A nanobody against aldehyde dehydrogenase from Ralstonia

What is the target, and what binds it? The target is an aldehyde dehydrogenase from Ralstonia, and the sequence shown may be only one domain of it. The binder is a nanobody, a single antibody domain that reaches its target through three loops, CDR1 to CDR3. Residues are counted sequentially along each chain, not by an antibody numbering scheme.

Target sequence: MKILLLDPPLIAPKVVWLASIGQVRLGAHLHGEWCIGVGERNTVLSKPEDMMPLLPLLEMDRVRFYGHLYKVAQDRAELAGIVQSFPEALLLRVSFESSVSDYWPMKAIDWIKAAGKVTPDVRGSLSTMLNKSWVPQRLRQRVEMLVKNSE

Starting design: DVQLVESGGGLVQPGGSLRLSCAASGRTFSTYIMGWFRQAPGKAREFVVAIYRSGGTEDAVSLEGRFTISRDNAKNTVYLQINSLRPEDTAVYYCASSREVDDDGAITAEYVDYWGQGTLVTVSS

Predicted complex (target, then binder):
């Protein structure tokens, strides 16, 4: 299922919808919360589990996603501070904490490389993932190099 | 588990003011949108006001700004200041926590995660 960038964004009274994945919408609530919406229910994104429906975002080039966010923010002053607060760390953490194969973890590593940093909470999730028996050696080697280069 | 305990209710004369408190226990106070609802006798429980993790607030338009919410994250406490009290403000006031909001920024009662037991406010001469 592919993510679709909404250009122009969909405007609701207190939410600007920026992307969609099937019936799930990704948006910025104007009180400074990021959320996902399904129907009339908007759930704030405050913990890794909340990001599960957004895993397909990792298939998109990070530069393209953030370019979209900055473009929308240029046209909408009320979003200027919200773009910087996109909960990327939660997305990365759920990809490492919830996976049973290397597909999402490999995509998340590409996003970390594009960002040029590994935050402490993401590093903790990587370490925890490496204890899992399913993790192939290729993934272990990439994680070890990623963590070493970011210290 | 999150527990919410309201306090500060009582008898107040019309035109007066009252401050309600909601003490939260549990590990996830900072991950919730907090809010207040009220329920007058014979009526449905209605949204009063919410405060977001960022400190932003959303209040019910019908209450004309007489209700102000604040939060103290160090004390895990939410406050409701009620000014210019009217007899129709008589109700049981409930603290609520939610991870969901509607498109208007209000908490929907059906999707509240945790409720307090309520505190009674009576506005009477």
């Amino acid at each position: 299922m592919k993510i679709l960038l909404l250009d122009p964004p969909l405007i609701a009274p207190k939410v600007v919808w920026l992307a969609s994945i099937g019936q799930v919408r990704l948006g910025a609530h104007l009180h400074g919360e990021w959320c996902i919406g399904v129907g009339e229910r908007n759930t704030v994104l405050s913990k890794p589990e909340d990001m599960m429906p957004l895993l397909p975002l990792l298939e998109m080039d990070r530069v393209r996603f953030y370019g979209h966010l900055y473009k929308v923010a240029q046209d909408r002053a009320e979003l200027a501070g919200i773009v910087q607060s996109f909960p990327e760390a939660l997305l990365l953490r759920v990809s490492f904490e919830s996976s049973v194969s290397d597909y999402w973890p490999m995509k998340a590593i590409d996003w970390i490389k594009a960002a040029g940093k590994v935050t402490p909470d993401v590093r903790g999730s990587l370490s925890t993932m490496l204890n899992k028996s399913w993790v192939p050696q290729r993934l272990r080697q990439r994680v070890e190099m990623l963590v070493k280069n970011s210290e | 588990d999150v527990q919410l305990v309201e306090s500060g209710g009582g008898l107040v004369q019309p035109g007066g003011s009252l401050r309600l408190s909601c003490a939260a226990s549990g590990r996830t106070f900072s991950t919730y949108i907090m809010g207040w609802f009220r329920q007058a006798p014979g009526k449905a429980r209605e949204f009063v006001v919410a405060i977001y993790r960022s400190g932003g607030t959303e209040d019910a338009v019908s209450l004309e700004g007489r209700f102000t919410i604040s939060r103290d994250n160090a004390k895990n406490t939410v406050y409701l200041q009620i000014n210019s009290l009217r007899p129709e403000d008589t109700a049981v006031y409930y603290c609520a926590s939610s991870r969901e909001v509607d498109d208007d920024g209000a908490i929907t009662a059906e999707y509240v995660d945790y409720w307090g037991q309520g505190t009674l406010v009576t506005v009477s001469s």

How does the starting design sit? Mostly on target strands, with CDR3 running beside target residues Arg41 to Val44. Binder Arg99 and Val101 pair backbone to backbone with target Val44 and Asn42. Arg99 also forms a salt bridge with Asp50, and Glu100 forms one with Arg41, which Tyr111 touches too. Asp103 reaches Ala12, Lys14 and Asn42. From CDR2, Tyr52 lies against His29, His31 and Glu33, Arg53 forms a salt bridge with Glu33, and Glu58 forms one with Lys14. Structures and outcomes here are all computed, and no experiment has yet tested any of them.

Each trial changes the template, meaning the best design so far, which at first is the starting design.

What is the binding verdict on Thr31Ala + Arg99Trp? Strongly unfavorable: far weaker binding is predicted. In the template, Arg99 in CDR3 holds Asp50 by charge and hydrogen-bonds to Ser46, while Thr31 in CDR1 only grazes Ser46. With both changed, the model no longer places either residue reliably. Tryptophan is bulky and uncharged, so it probably cannot replace the arginine, but the pair leaves the blame unsettled. The template stays as it was.

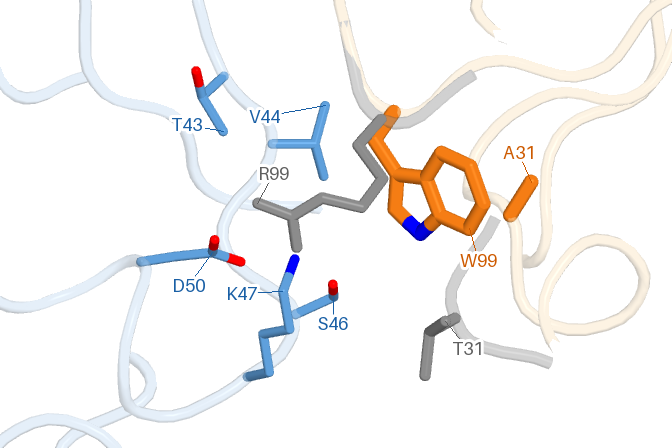
Close-up of Arg99Trp and Thr31Ala, old side chains gray, new ones orange, and target residues Thr43, Val44, Ser46, Lys47 and Asp50 blue. Each close-up shows one of several predicted models, with close polar atoms joined by dashes; the text counts only contacts that most of the models share.

How would Ser54Gly + Asp103Ala change the interaction with the target? It likely wouldn't, according to the model. Ser54 in CDR2 gives up its side-chain hydrogen bond to the backbone of His31. Asp103 in CDR3 gives up Ala12, Lys14 and Asn42, but Ala103 settles against Glu40 and pairs with its backbone. The new contacts may offset the lost ones. Neither substitution is kept.

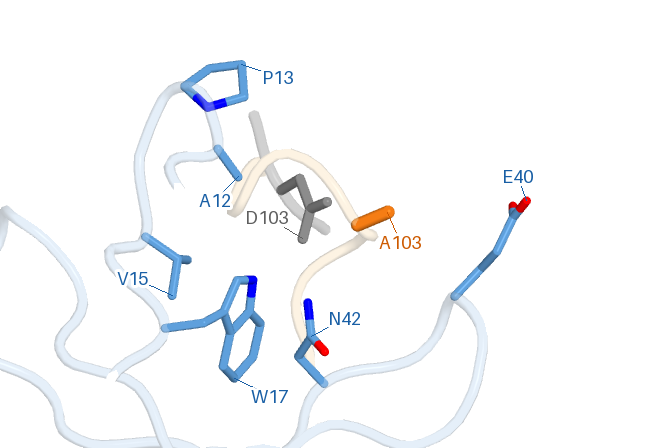
Close-up of Asp103Ala, with target residues Ala12, Pro13, Val15, Trp17, Glu40 and Asn42.

Which direction does the affinity for the target move with Thr57Asn? Nowhere: it is predicted to stay put. Thr57, in CDR2, sits at the margin near His31. Asn57 gains a backbone hydrogen bond to that histidine, but swapping one small polar side chain for another probably matters little here. The template is unchanged.

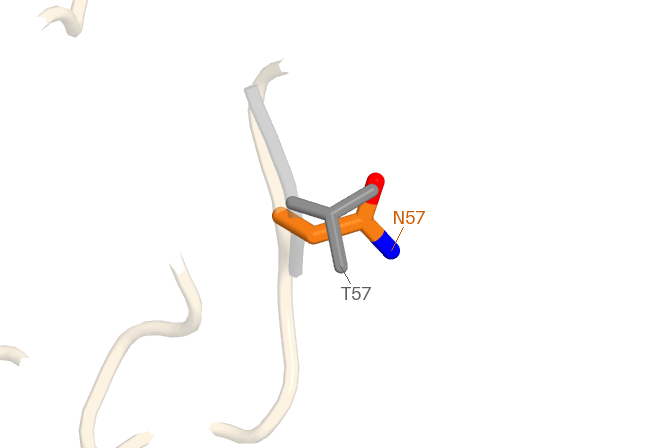
Close-up of Thr57Asn, with no target residue close enough to be drawn.

Is the Asp102Tyr variant a weaker or stronger partner for the target? Weaker, the prediction says. Asp102, in CDR3, lies loosely near His29 and Asn42, and Tyr102 is just as loose, with Glu40 now nearby. Thr31 and Val101 even gain backbone hydrogen bonds, to Ser46 and Asn42. The contacts therefore don't explain the loss. Asp102 remains in the template.

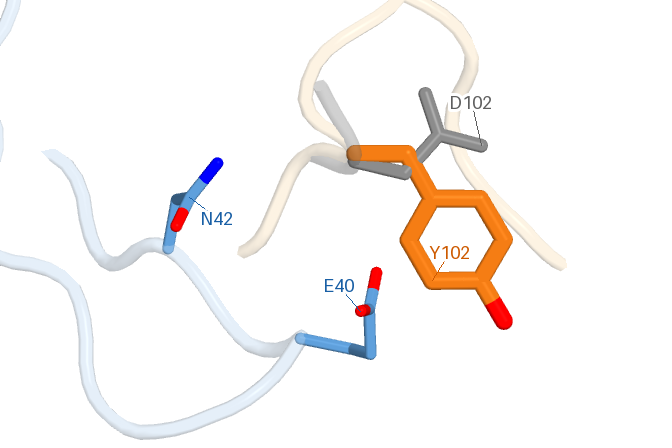
Close-up of Asp102Tyr, with target residues Glu40 and Asn42.

Would you be able to tell me whether Arg99Ala damages the interface between this binder and the target? Yes, predicted binding likely suffers. Ala99 keeps the backbone pairing with Val44 but loses the salt bridge with Asp50, the hydrogen bond to Ser46 and the contact with Lys47. A short, uncharged side chain cannot supply these, which probably accounts for much of the drop. In CDR2, Arg53 also loses its backbone hydrogen bond to Glu33. Arg99 is retained.

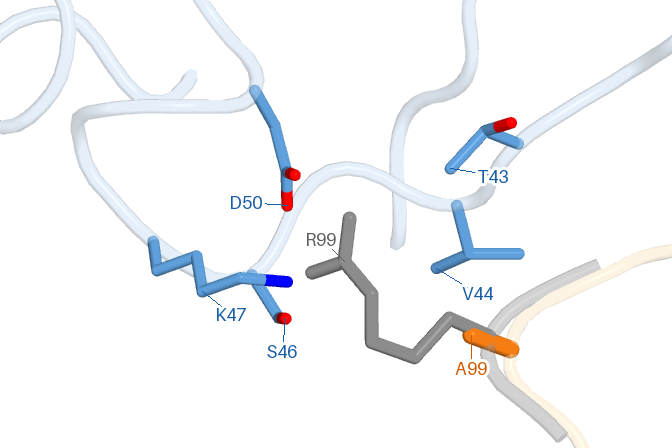
Close-up of Arg99Ala, with target residues Thr43, Val44, Ser46, Lys47 and Asp50.

What is the binding verdict on Ser54Asp + Asp104Ser? Strongly unfavorable, with much weaker binding expected. Ser54 normally bonds to the backbone of His31, and Asp104, in CDR3, hovers near Pro13 and Lys14. The model cannot settle either new residue against the target. A negative charge at position 54 may be unwelcome so close to the acidic Glu33, though this trial alone cannot separate the two substitutions. Neither enters the template.

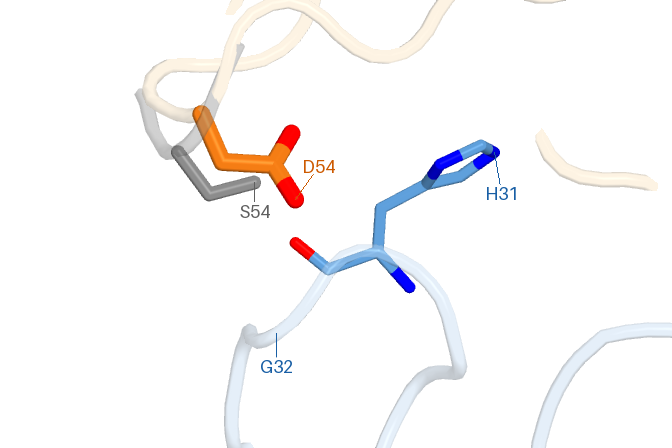
Close-up of Ser54Asp, with target residues His31 and Gly32.

How would Arg53Gly + Asp102Glu change the interaction with the target? It would weaken it, by the model's estimate. Gly53 keeps the backbone hydrogen bond to Glu33 but has no side chain to form the salt bridge or to touch Ser46. Glu102 remains a loose neighbor of His29, Glu40 and Asn42. Losing the arginine's charge is a plausible cause, but the pairing leaves that unproven. The template holds.

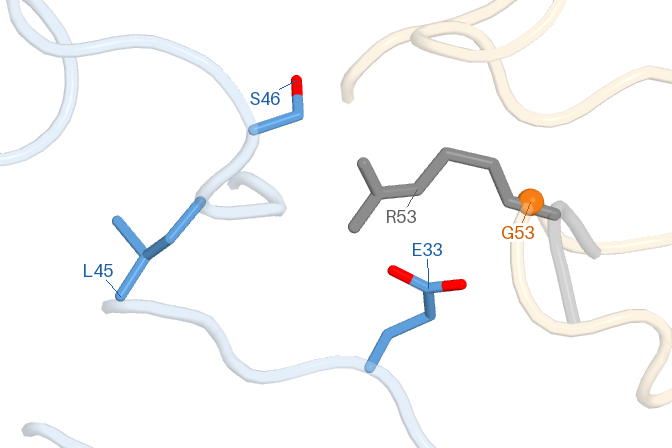
Close-up of Arg53Gly, with target residues Glu33, Leu45 and Ser46.

Which direction does the affinity for the target move with Val101Thr? Neither up nor down, as far as the model can tell. Position 101, in the middle of CDR3, keeps its backbone pairing with Asn42. Asp103 shifts, trading its contacts with Ala12, Lys14 and Asn42 for a backbone pairing with Glu40. Threonine is close to valine in size, which may be why so little changes overall. Val101 stays.

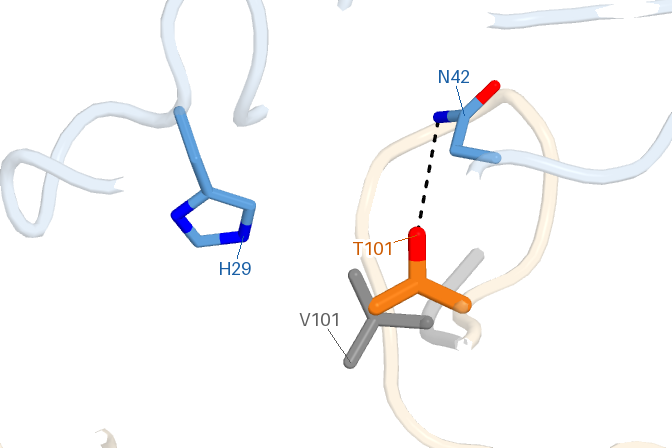
Close-up of Val101Thr, with target residues His29 and Asn42.

Is the Asp104Ser variant a weaker or stronger partner for the target? Apparently neither, in the prediction. Ser104 lies as loosely near Pro13 and Lys14 as the aspartate did, so the lost charge probably did little work. Since this substitution is harmless alone, suspicion for the earlier steep loss moves toward Ser54Asp. Asp104 remains for now.

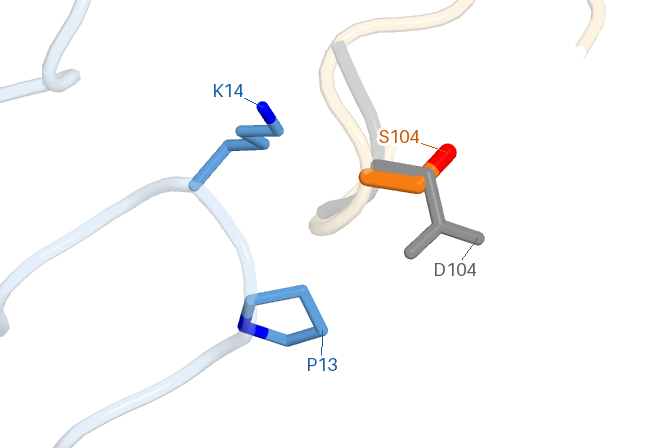
Close-up of Asp104Ser, with target residues Pro13 and Lys14.

Would you be able to tell me whether Arg99Ser + Asp103Tyr damages the interface between this binder and the target? No, predicted binding likely holds. Ser99 keeps only the backbone pairing with Val44, losing the bonds to Asp50 and Ser46. Tyr103, however, covers Ala12, Trp17 and Arg25 and pairs with the backbone of Glu40. The large aromatic ring may make up for the missing arginine, though the two effects were not separated. The template does not change.

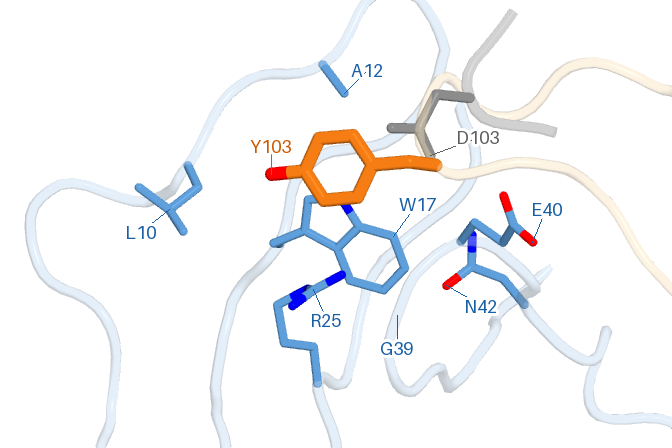
Close-up of Asp103Tyr, with target residues Leu10, Ala12, Trp17, Arg25, Gly39, Glu40 and Asn42.

What is the binding verdict on Tyr52Phe + Asp104Tyr? Favorable: stronger binding is predicted. Phe52 keeps the CDR2 contacts with His29, His31 and Glu33, so the tyrosine's hydroxyl seems dispensable. Tyr104 now rests against Pro13, where the aspartate had only a loose approach. An aromatic ring suits a proline surface, which may help, but the gain belongs to the pair. Both substitutions are carried forward in a new template.

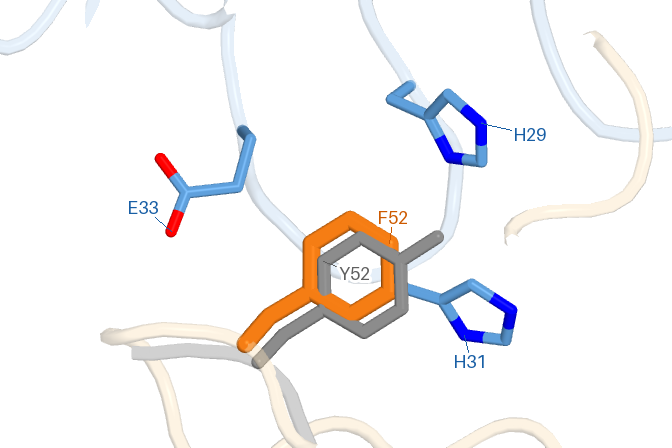
Close-up of Tyr52Phe, with target residues His29, His31 and Glu33.

How would Asp103Thr change the interaction with the target? It would weaken it, the model suggests. Thr103 keeps the backbone pairing with Lys14 but loses the side-chain hydrogen bond to Asn42 and the contacts with Ala12 and Pro13. Unlike the alanine and tyrosine tried here in pairs, it finds no new contact in exchange, which may explain the difference. Asp103 stays in the template.

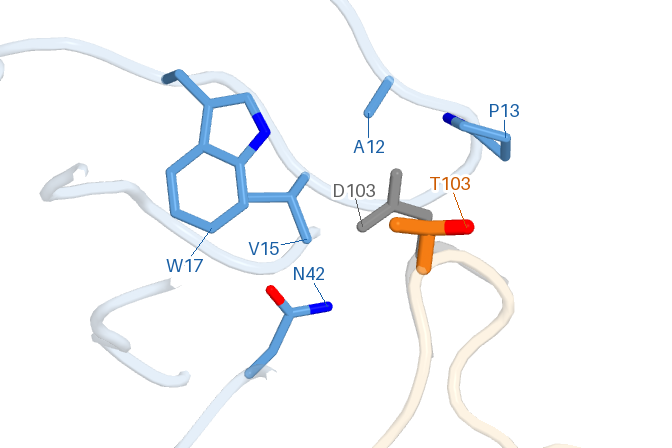
Close-up of Asp103Thr, with target residues Ala12, Pro13, Val15, Trp17 and Asn42.

Which direction does the affinity for the target move with Tyr111Trp? Upward, according to the prediction. Near the end of CDR3, Tyr111 touches Arg41, and Trp111 covers both Arg41 and Glu40. A larger aromatic surface beside the positively charged arginine is a likely reason. Nearby, Glu100 gains a hydrogen bond to Thr43. Trp111 joins Phe52 and Tyr104 in the template.

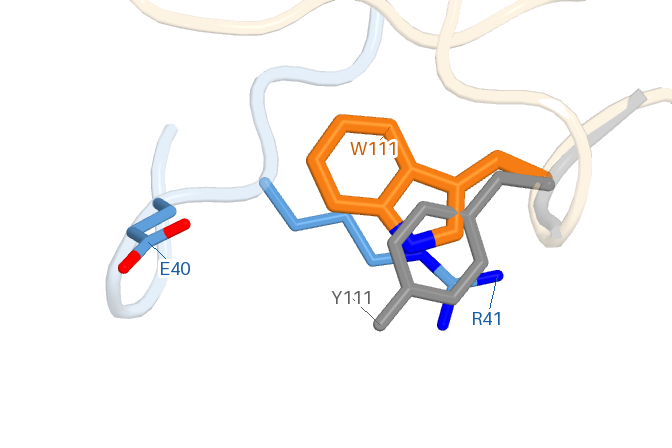
Close-up of Tyr111Trp, with target residues Glu40 and Arg41.

Is the Glu58Tyr + Asp102Asn variant a weaker or stronger partner for the target? Apparently neither, by the model's reckoning. Tyr58 loses the salt bridge with Lys14 and most of its hold on His31. Asn102 keeps a backbone hydrogen bond to His29 but not the one to Asn42. Why these losses cost so little is not clear from the contacts. Glu58 and Asp102 both remain.

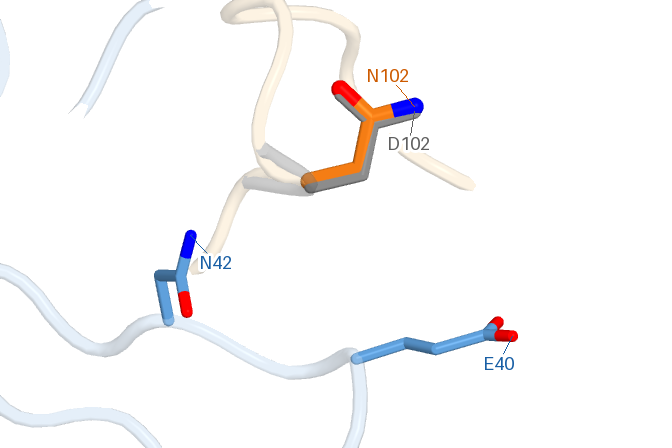
Close-up of Asp102Asn, with target residues Glu40 and Asn42.

Would you be able to tell me whether Thr31Val damages the interface between this binder and the target? No, predicted binding likely holds. Thr31 bonds to Ser46 through its backbone, and Val31 replaces that bond with side-chain contact against the same serine. The exchange looks roughly even, and the threonine's hydroxyl seems unimportant. The template keeps Thr31.

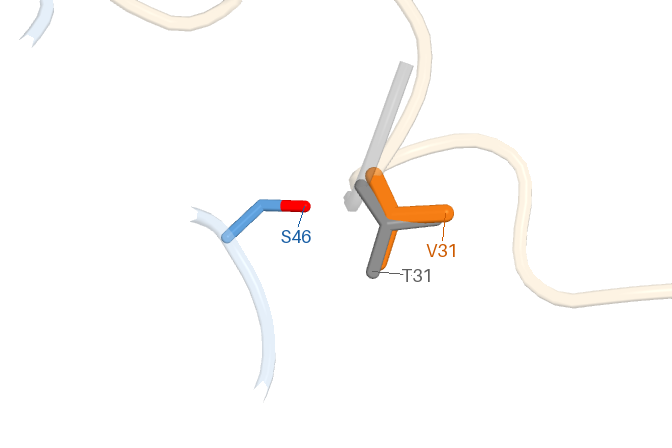
Close-up of Thr31Val, with target residue Ser46.

What is the binding verdict on Trp111Val? Strongly unfavorable, with far weaker binding predicted. Val111 has no lasting contact with the target, whereas Trp111 covers Glu40 and Arg41. Glu100 also loses its contacts with Arg41 and Asn42 and its hydrogen bond to Thr43. Valine is small and has no aromatic ring, so it probably leaves Arg41 uncovered. Trp111 stays.

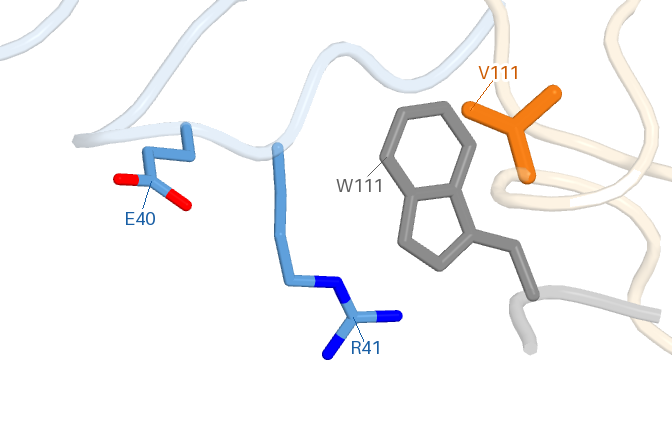
Close-up of Trp111Val, with target residues Glu40 and Arg41.

How would Arg53His + Tyr104Trp change the interaction with the target? It would weaken it, the model indicates. His53 still hydrogen-bonds to Glu33 but loses the salt bridge and the contact with Ser46. Trp104 rests on Pro13 much as Tyr104 did. The weaker hold on Glu33 is the likelier cause, though the substitutions were not tested apart. Arg53 and Tyr104 remain.

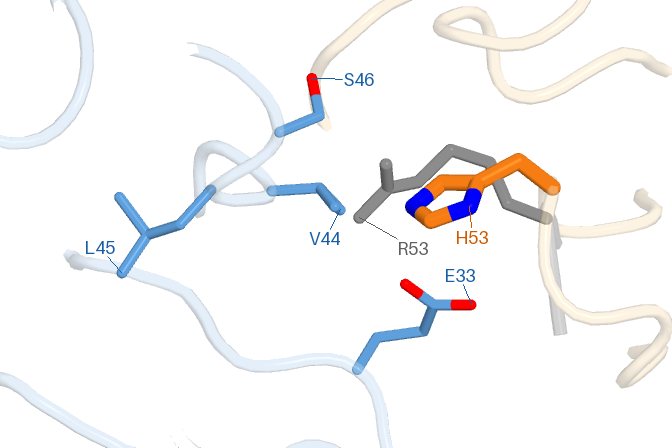
Close-up of Arg53His, with target residues Glu33, Val44, Leu45 and Ser46.

Which direction does the affinity for the target move with Val101Phe? Upward, the model predicts. Phe101 keeps the backbone pairing with Asn42, and its side chain spreads over His29, Cys35, Asn42 and Val44, where valine reached only His29. The larger hydrophobic surface probably drives the gain. Phe101 is carried forward, making a new template.

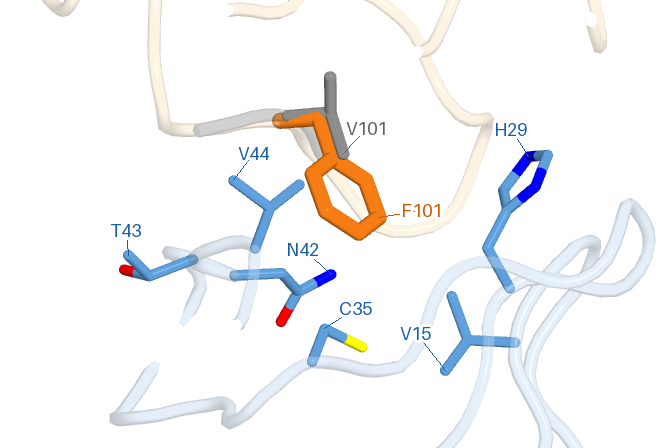
Close-up of Val101Phe, with target residues Val15, His29, Cys35, Asn42, Thr43 and Val44.

Which design comes out best overall? The one carrying Tyr52Phe + Val101Phe + Asp104Tyr + Tyr111Trp, which is predicted to bind far better than the starting design.

Best design: DVQLVESGGGLVQPGGSLRLSCAASGRTFSTYIMGWFRQAPGKAREFVVAIFRSGGTEDAVSLEGRFTISRDNAKNTVYLQINSLRPEDTAVYYCASSREFDDYGAITAEWVDYWGQGTLVTVSS

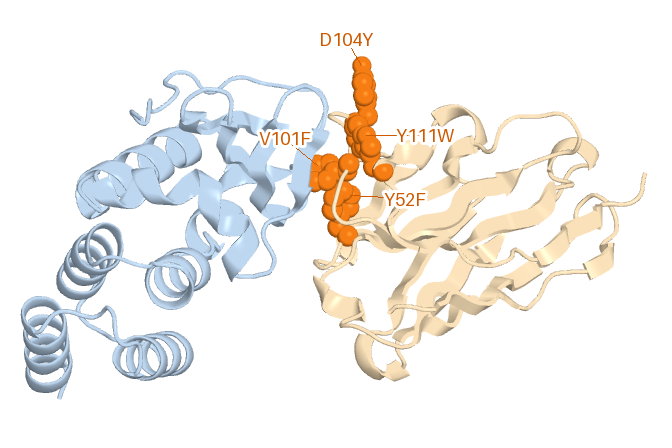
The whole final complex, target pale blue and binder pale orange, with the side chains that differ from the start shown as orange spheres.

What does this target want from a binder? The predictions favor a CDR3 that pairs with the strand from Arg41 to Val44 and sets broad side chains over it. Position 111 needs a large aromatic residue over Arg41: tryptophan beats tyrosine, and valine fails badly. Position 101 gains from phenylalanine, while threonine does no better than valine.

Charge matters at the edges. Arginine at 99 suits Asp50 and Ser46. Alanine there is worse, and tryptophan came with a steep loss in a pair, though serine was tolerated alongside Tyr103. Arginine at 53 suits Glu33, since both trials that removed it lost ground, each with a second substitution. An acid at 54, close to Glu33, is best avoided, a warning that also rests on a pair.

Aromatic residues at 52 and 104 look favorable near His29 and Pro13, but they arrived together, so their shares are unknown. Aspartate at 103 is a sound choice and threonine a poor one, while alanine and tyrosine passed only in pairs. Tyrosine at 102 is predicted to hurt for reasons the contacts don't show. Positions 31 and 57 appear forgiving of modest changes, so they offer little to gain.